# Nanobody design against the minor tail protein

Minor tail protein, the target: MFHPKREVYYTIDAFDLNELVEGEFGFAWDFVAAEECSNDSAHVIHPDSSGLSEDDEIQYVPARTIIGELVKREILPSGKYLVEVCW

Starting nanobody, numbered sequentially: QVQLQESGGGLVQAGGSLRLSCAASGRPFNAFKMGWFRQAPGKEREFVAAISYSGRRTNYADSVKGRFTISRDNAKNTVYLQMNSLKPEDTAVYYCAAAAIIRGEGGADYWGQGTQVTVSS

Computed backbone of the complex, before any changes:
Amino acid sequence: MFHPKREVYYTIDAFDLNELVEGEFGFAWDFVAAEECSNDSAHVIHPDSSGLSEDDEIQYVPARTIIGELVKREILPSGKYLVEVCW
Amino acid sequence: QVQLQESGGGLVQAGGSLRLSCAASGRPFNAFKMGWFRQAPGKEREFVAAISYSGRRTNYADSVKGRFTISRDNAKNTVYLQMNSLKPEDTAVYYCAAAAIIRGEGGADYWGQGTQVTVSS
Repeated sequence: MFHPKREVYYTIDAFDLNELVEGEFGFAWDFVAAEECSNDSAHVIHPDSSGLSEDDEIQYVPARTIIGELVKREILPSGKYLVEVCW
Repeated sequence: QVQLQESGGGLVQAGGSLRLSCAASGRPFNAFKMGWFRQAPGKEREFVAAISYSGRRTNYADSVKGRFTISRDNAKNTVYLQMNSLKPEDTAVYYCAAAAIIRGEGGADYWGQGTQVTVSS
């Protein structure tokens, strides 16, 4: 039986996340548009394991699925994410 | 833990060129912004150039714009600084730096040991 460590938060700026997605997937994805959020906000994202399909319109994929795929690919560590939107 | 190793420094005549390399090794989470800084004797360390994770965004100090080019090859975990039209004022120890794009238990900044660049008149 596992006794997992306390789940940790990682913080990432939305702009850096957009850059990471573009670098790994080769197309634009915008956190603000995908999450329909406002400026100067912060969002707790619980990555899921849904994965990307080849037919997904990536620009509409929710942040939890995007970060989940980055975790699956070992680009990001497993955990909860606080995504900060700052101008 | 990430380790950064610079190479490519040396002695060059003014007007010449050098290419610096910085190889990253260590932990598997390699989502870093990368950059170069330099420090001349008796001066503060100053920013030279930075490159985003994707490699598509770059930023340069005004003193090097048009002469230096930063690039990266993520397949090789390496960042480069191509230095052209070198001037004696470019003489310094050049440091590679990596800044994690995440903060928290996996996020830290890393520095290399530096490589000497000397530009003679």

All structures and binding effects described here are computed, not measured.

## CDR2 and the far end of CDR3

Trial 1 combines Tyr53Phe, Ala99Glu, Gly104Leu and Gly106Asp in the nanobody. Predicted affinity increases, and this design becomes the reference, the basis for further edits. Without its hydroxyl, residue 53 gives up a hydrogen bond to target Glu24 but lies against Asp16 and Glu19 as well as Leu20. Leu104 covers target Tyr10, which glycine only grazed, while Glu99 and Asp106 find no lasting partner. The new packing may outweigh contacts lost by binder Ile101 and Ile102, though no single edit can be credited.

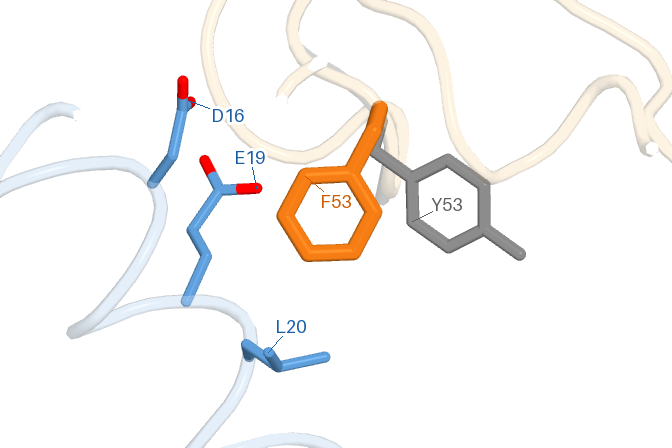
Tyr53Phe beside target Asp16, Glu19 and Leu20, with the old binder overlaid on the new pose (old side chain gray, new orange, target residues blue). Here and below, any dashes link polar atoms that lie close in one sampled model; only those that persist from model to model count as bonds in the text.

Trial 2, Gly107Ser, is predicted to be advantageous and is carried forward. Neither residue at this CDR3 position makes steady contact with the target, so contacts do not explain the gain. Serine might restrict the loop's flexibility.

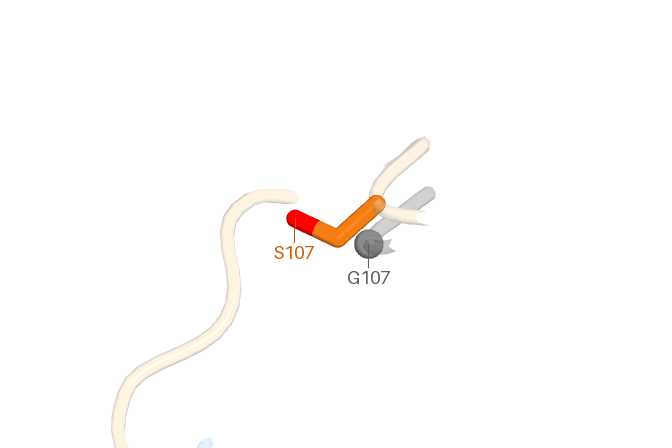
Gly107Ser, with no target residue close enough to draw.

Trial 3 makes the edit Ser52Gly, and predicted affinity decreases sharply. The reference is unchanged. Ser52 in CDR2 hydrogen-bonds to target Glu19, whereas glycine only brushes Phe15 and Glu19. As this is the sole edit, the bond between hydroxyl and carboxylate is probably an important anchor.

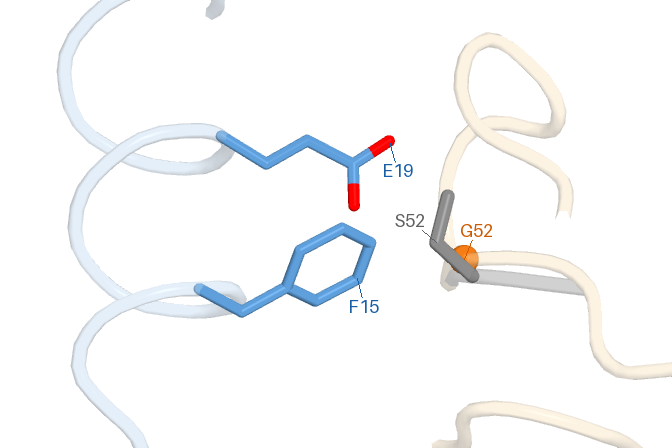
Ser52Gly near target Phe15 and Glu19.

## The target's helix and neighbouring strand

Trial 4 brings together Lys33Leu, Ser54Tyr, Ile102Ser and Arg103His. The set is predicted to be highly damaging and is dropped. Leu33 cannot keep lysine's salt bridge to target Asp16. Ser102 retains target Tyr10 but loses Leu76 and Pro77, and His103 lacks arginine's backbone hydrogen bond to target Thr11. The pose shifts, and new bonds to target Glu19 and Glu24, including those from Tyr54, apparently fail to compensate.

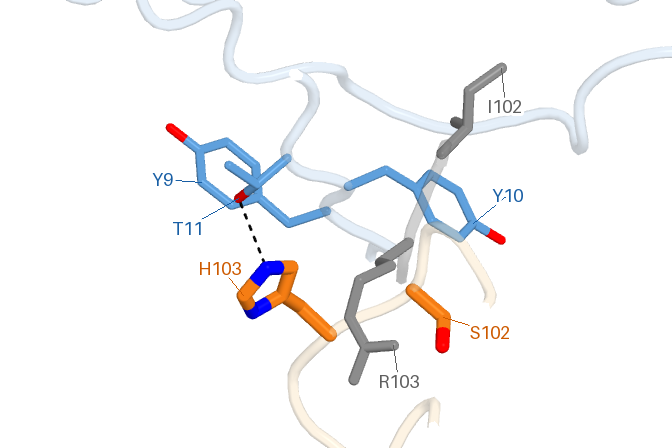
Ile102Ser and Arg103His near target Tyr9, Tyr10 and Thr11, with the old binder overlaid on the new pose.

With Phe53Trp, Ile102Val and Ser107Gly in trial 5, predicted affinity decreases steeply, so the reference stays. No reliable bound arrangement emerges, leaving no new contacts to read. The set alters two residues that pack against the target and undoes the gain of trial 2, but their contributions cannot be separated.

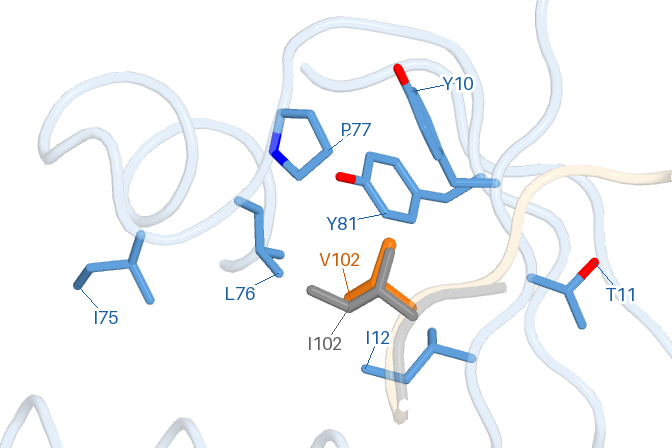
Ile102Val with target Tyr10, Ile12, Leu76, Pro77 and their neighbours.

Trial 6, Arg56Tyr, is predicted to be tolerated, with no clear gain, and is not adopted. The CDR2 salt bridge to target Glu22 gives way to ring packing against Glu19, while binder Arg57 gains a salt bridge to target Asp16. These changes may offset each other, suggesting that the Glu22 bridge is replaceable.

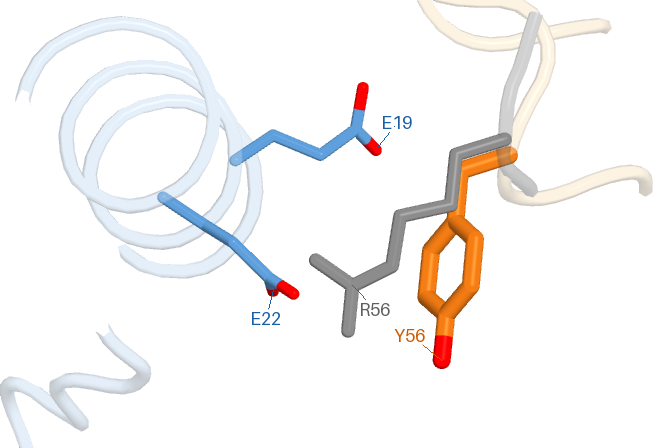
Arg56Tyr beside target Glu19 and Glu22.

Trial 7 introduces Ala31Leu, Lys33Asn and Ile102Val. Predicted affinity increases, making this the new reference. In CDR1, Asn33 hydrogen-bonds to target Asp16 in place of the salt bridge, and residue 31 still has no steady contact. Val102 keeps target Tyr10 and Pro77 but releases Leu76. Meanwhile, binder Ser54 adds packing and a backbone hydrogen bond to target Glu19, and binder Arg57 pairs with Asp16. The benefit may therefore come partly from a better-seated CDR2.

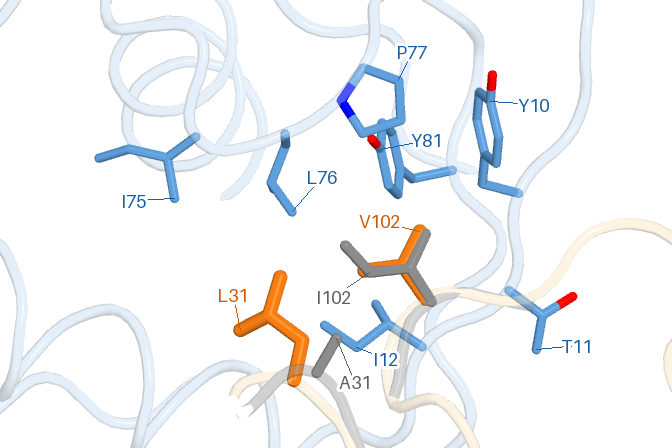
Ile102Val and Ala31Leu, with target residues including Tyr10, Ile75, Leu76 and Pro77.

## CDR3 along the target strand

Glu105Gln, in trial 8, leaves predicted affinity about level, and the reference is retained. Glutamine rests against target Tyr9, which glutamate only skimmed. Neither the extra contact nor the removal of charge seems to matter much at this edge of the interface.

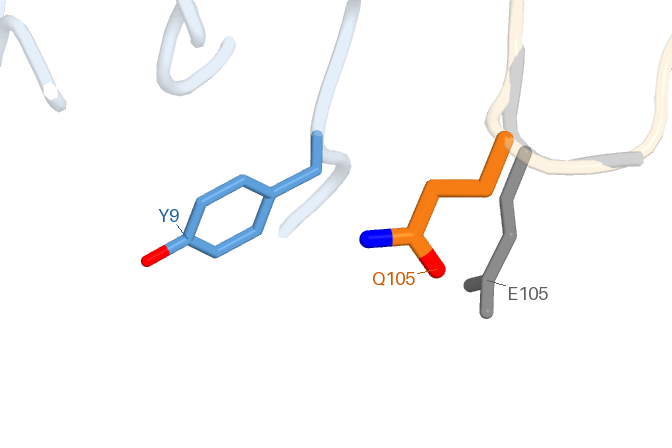
Glu105Gln next to target Tyr9.

In trial 9, Val102Gly is predicted to be severely damaging and is discarded. Glycine forms a backbone hydrogen bond with target Thr11, but has no side chain to fit against Tyr10 and Pro77. Binder Ser54 also loses its backbone bond to target Glu19, and binder Arg103 its salt bridge to target Glu84. Nonpolar packing at 102 thus appears to help position the wider interface.

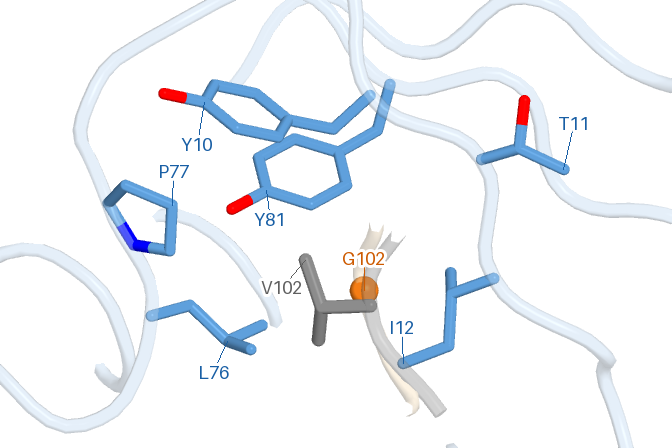
Val102Gly among target Tyr10, Thr11, Ile12, Leu76, Pro77 and Tyr81.

## Around the target's acidic helix

Trial 10 applies Asn33Asp, Phe53Trp, Ala100Asp and Leu104Tyr. Predicted affinity decreases greatly, and none is kept. Asp33 puts a negative charge beside target Asp16 where asparagine made a hydrogen bond, so repulsion is a plausible cause. Trp53 preserves the ring's packing and bonds to target Glu19, but binder Ser54 loses its packing and backbone bond there. Tyr104 reaches target Val8 as well as Tyr10, and Asp100 has no stable partner.

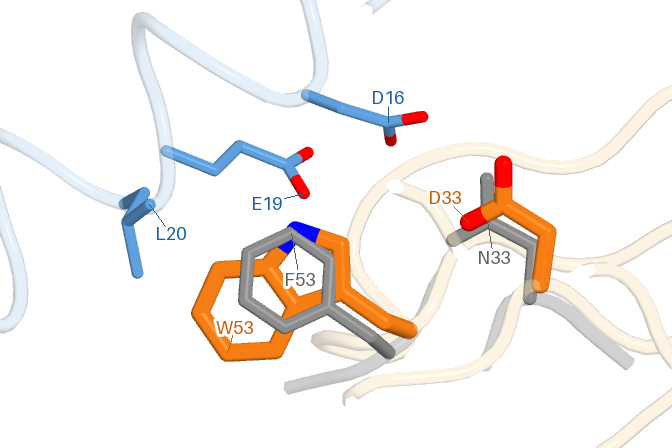
Phe53Trp and Asn33Asp facing target Asp16, Glu19 and Leu20.

Trial 11 changes CDR2 with Phe53Tyr, Ser54Phe, Gly55Ile and Arg57Leu, a combination predicted to be strongly damaging. The reference stands. Tyr53 loses the close fit against target Asp16, Glu19 and Leu20. Phe54 and Ile55 both lie against Glu19, but serine's hydrogen bonds are gone. Leu57 gives up arginine's salt bridges to target Asp16 and Glu19 and its contact with Phe15. Greasy side chains seem a poor substitute for polar partners around these carboxylates.

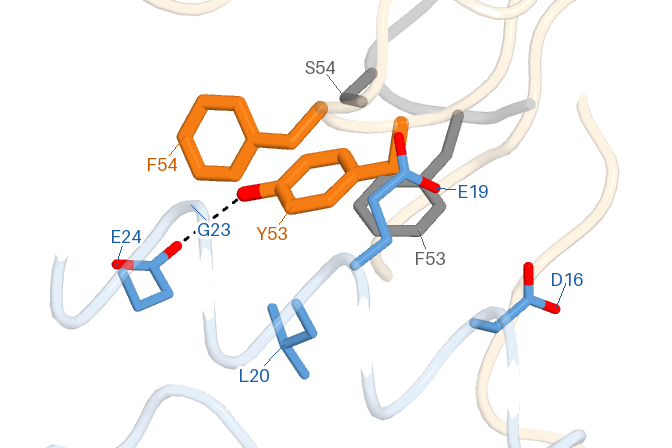
Ser54Phe and Phe53Tyr with target Asp16, Glu19, Leu20, Gly23 and Glu24.

## Contacts across all three loops

For Asn33Met, Ser54Asn, Arg103Trp and Leu104Met in trial 12, the decrease in predicted affinity is large, and the set is abandoned. Met33 leaves target Asp16, and binder Arg57 loses both Asp16 and Phe15. Asn54 keeps only one hydrogen bond to target Glu19. Trp103 holds the backbone bond to target Thr11 but cannot form the Glu84 salt bridge, while Met104 spreads over target Val8 and Tyr10. Added packing in CDR3 apparently does not repay the polar losses.

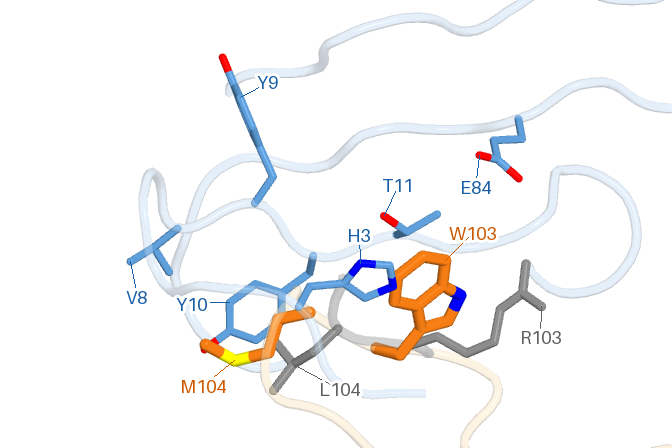
Arg103Trp and Leu104Met with target residues including Val8, Tyr10, Thr11 and Glu84.

Trial 13 consists of Phe53Tyr, Ile101Glu, Arg103Lys and Leu104Ala. Together they are predicted to be very damaging, so the reference holds. The complex cannot be modelled with confidence, which makes any explanation tentative. Ile101 sits against target Asp16, where a glutamate could be repelled, and alanine at 104 would offer target Tyr10 less surface than leucine does.

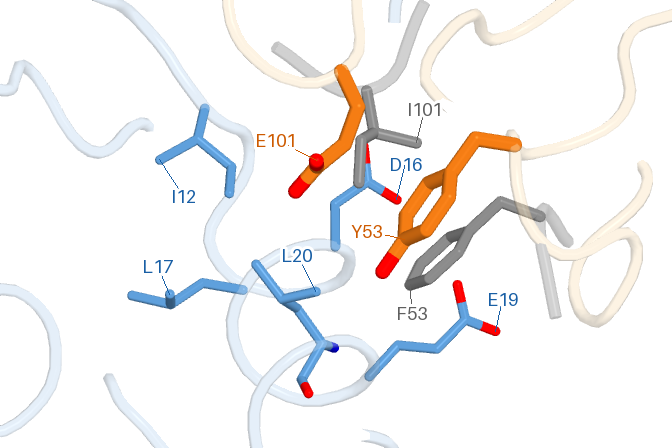
Phe53Tyr and Ile101Glu near target Ile12, Asp16, Leu17, Glu19 and Leu20.

Trial 14 tests Val102Glu alone. Predicted affinity decreases, and valine stays. Glutamate packs against target Leu76 and Pro77 but loses Tyr10, while binder Ile101 gains target Ile12. Placing a charge in this nonpolar patch probably costs hydration. The penalty is smaller than with glycine, perhaps because glutamate still supplies some packing.

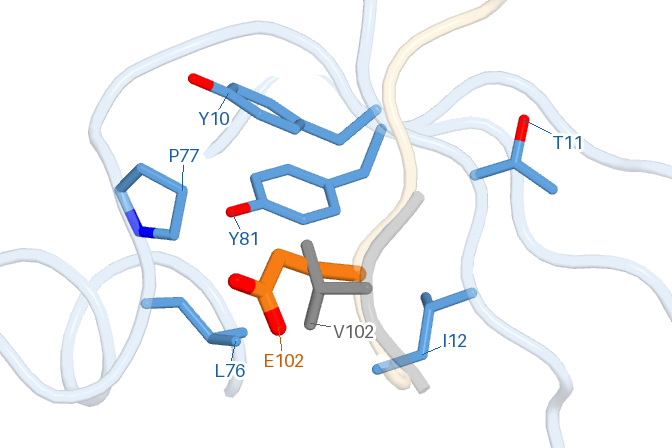
Val102Glu among target Tyr10, Thr11, Ile12, Leu76, Pro77 and Tyr81.

## The CDR2 turn and its surroundings

Ser54Thr, Gly55Ile, Arg56Lys and Arg57Asn make up trial 15, which is predicted to be heavily damaging and is not carried forward. Thr54 touches target Glu19 without serine's hydrogen bonds, Ile55 makes no steady contact, and Lys56 falls short of a salt bridge with target Glu22. Asn57 offers one hydrogen bond to Glu19 in place of two salt bridges and Phe15 packing. Binder Glu99 also comes near target Asp16. A weaker charge match is the likely explanation.

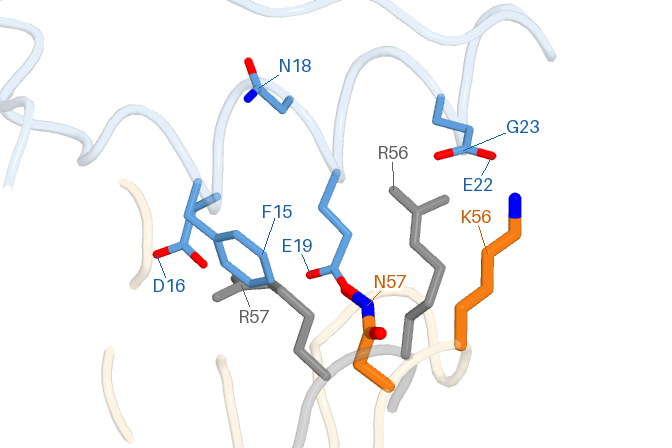
Arg57Asn and Arg56Lys with target residues including Phe15, Asp16, Glu19 and Glu22.

Trial 16 combines Ser54Lys, Arg56Lys, Glu99Trp and Glu105Pro. The set is predicted to be advantageous and becomes the reference. Lys54 loses serine's side-chain hydrogen bond but keeps the backbone bond and packing with target Glu19, and extends to Gly23. Here Lys56 maintains the salt bridge to target Glu22. Trp99 makes no steady contact, and Pro105 only grazes target Tyr9. Adding a lysine and removing two glutamates may suit the acidic target, although no edit is isolated.

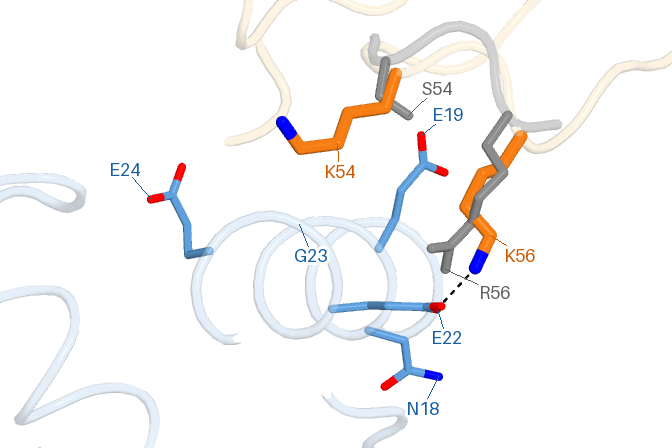
Ser54Lys and Arg56Lys beside target Asn18, Glu19, Glu22, Gly23 and Glu24.

After Leu31Ile, Gly55Ser, Arg57Phe and Ile101Leu in trial 17, predicted affinity decreases markedly, and the reference is unchanged. Phe57 still meets target Phe15 but forfeits the salt bridges to Asp16 and Glu19, the most evident loss. Leu101 matches isoleucine's contacts with target Ile12 and Asp16, and Ile31 loses only faint ones with Leu20 and Ile75. New backbone bonds from binder Ser55 and Lys56 to target Glu19 seem insufficient to compensate.

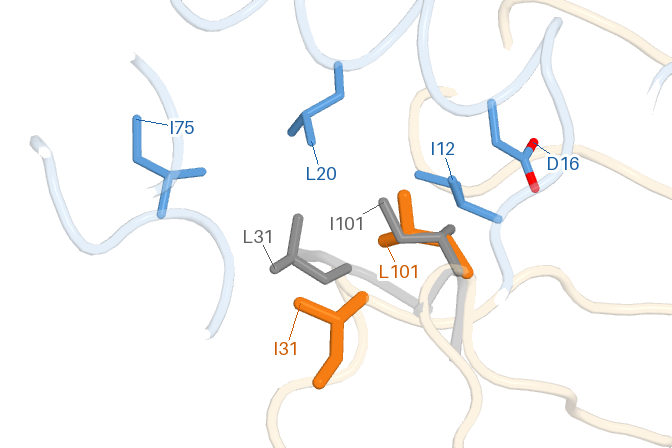
Ile101Leu and Leu31Ile near target Ile12, Asp16, Leu20 and Ile75.

Trial 18 makes Ser52Pro, Gly55Ser, Ile101Phe and Arg103Gly. The combination is predicted to be severely damaging and is set aside. No dependable pose is obtained. Proline cannot supply serine's hydrogen bond to target Glu19, whose loss accompanied the large drop in trial 3. Extra bulk at 101 or flexibility at 103, which bonds to the target Thr11 backbone, could also contribute.

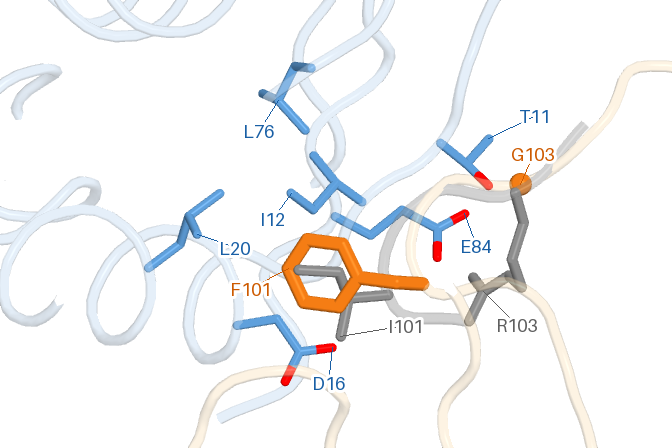
Ile101Phe and Arg103Gly with target Thr11, Ile12, Asp16, Leu20, Leu76 and Glu84.

## What the target favors

The best design is that of trial 16, which accumulates the edits of trials 1, 2, 7 and 16. Its interface is modelled with confidence, and its predicted affinity is far higher than at the start.

Final nanobody: QVQLQESGGGLVQAGGSLRLSCAASGRPFNLFNMGWFRQAPGKEREFVAAISFKGKRTNYADSVKGRFTISRDNAKNTVYLQMNSLKPEDTAVYYCAAWAIVRLPDSADYWGQGTQVTVSS

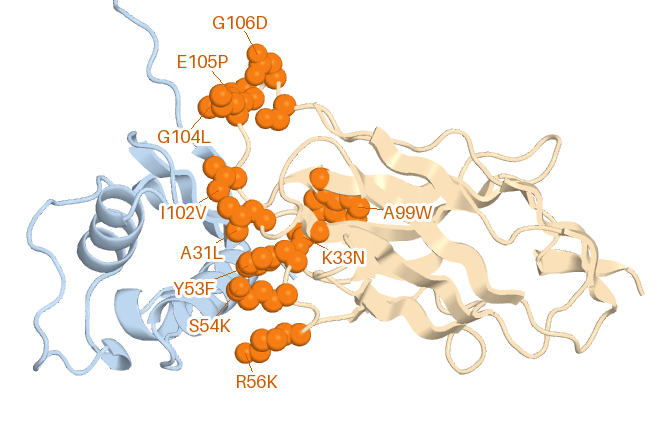
The final complex, with the target pale blue, the binder pale orange and side chains that differ from the start as orange spheres.

At the target's acidic helix, the predictions favor hydrogen-bond donors and positive charges. Binder Ser52 bonds to target Glu19, Asn33 bonds to Asp16, and Arg57 bridges both while packing against Phe15. Every replacement of Arg57 fares poorly, though always alongside other edits. Binder Phe53 supplies a ring against target Asp16, Glu19 and Leu20. Serine or lysine suits position 54, and 56 accepts arginine, lysine or tyrosine.

Along the target strand, the predictions favor aliphatic side chains in CDR3: Ile101 against target Ile12 and Asp16, valine or isoleucine at 102 against Tyr10 and Pro77, and Leu104 against Tyr10. Binder Arg103 pairs its backbone with target Thr11. Serine is preferred to glycine at 107 despite making no steady contact, while 105 is permissive.

The clearest things to avoid, based on single edits, are glycine at 52 and glycine or glutamate at 102. Combined edits also argue, less firmly, against acidic residues near target Asp16, replacing binder Gly55 or Arg103, and trading CDR2's polar contacts for hydrophobic bulk.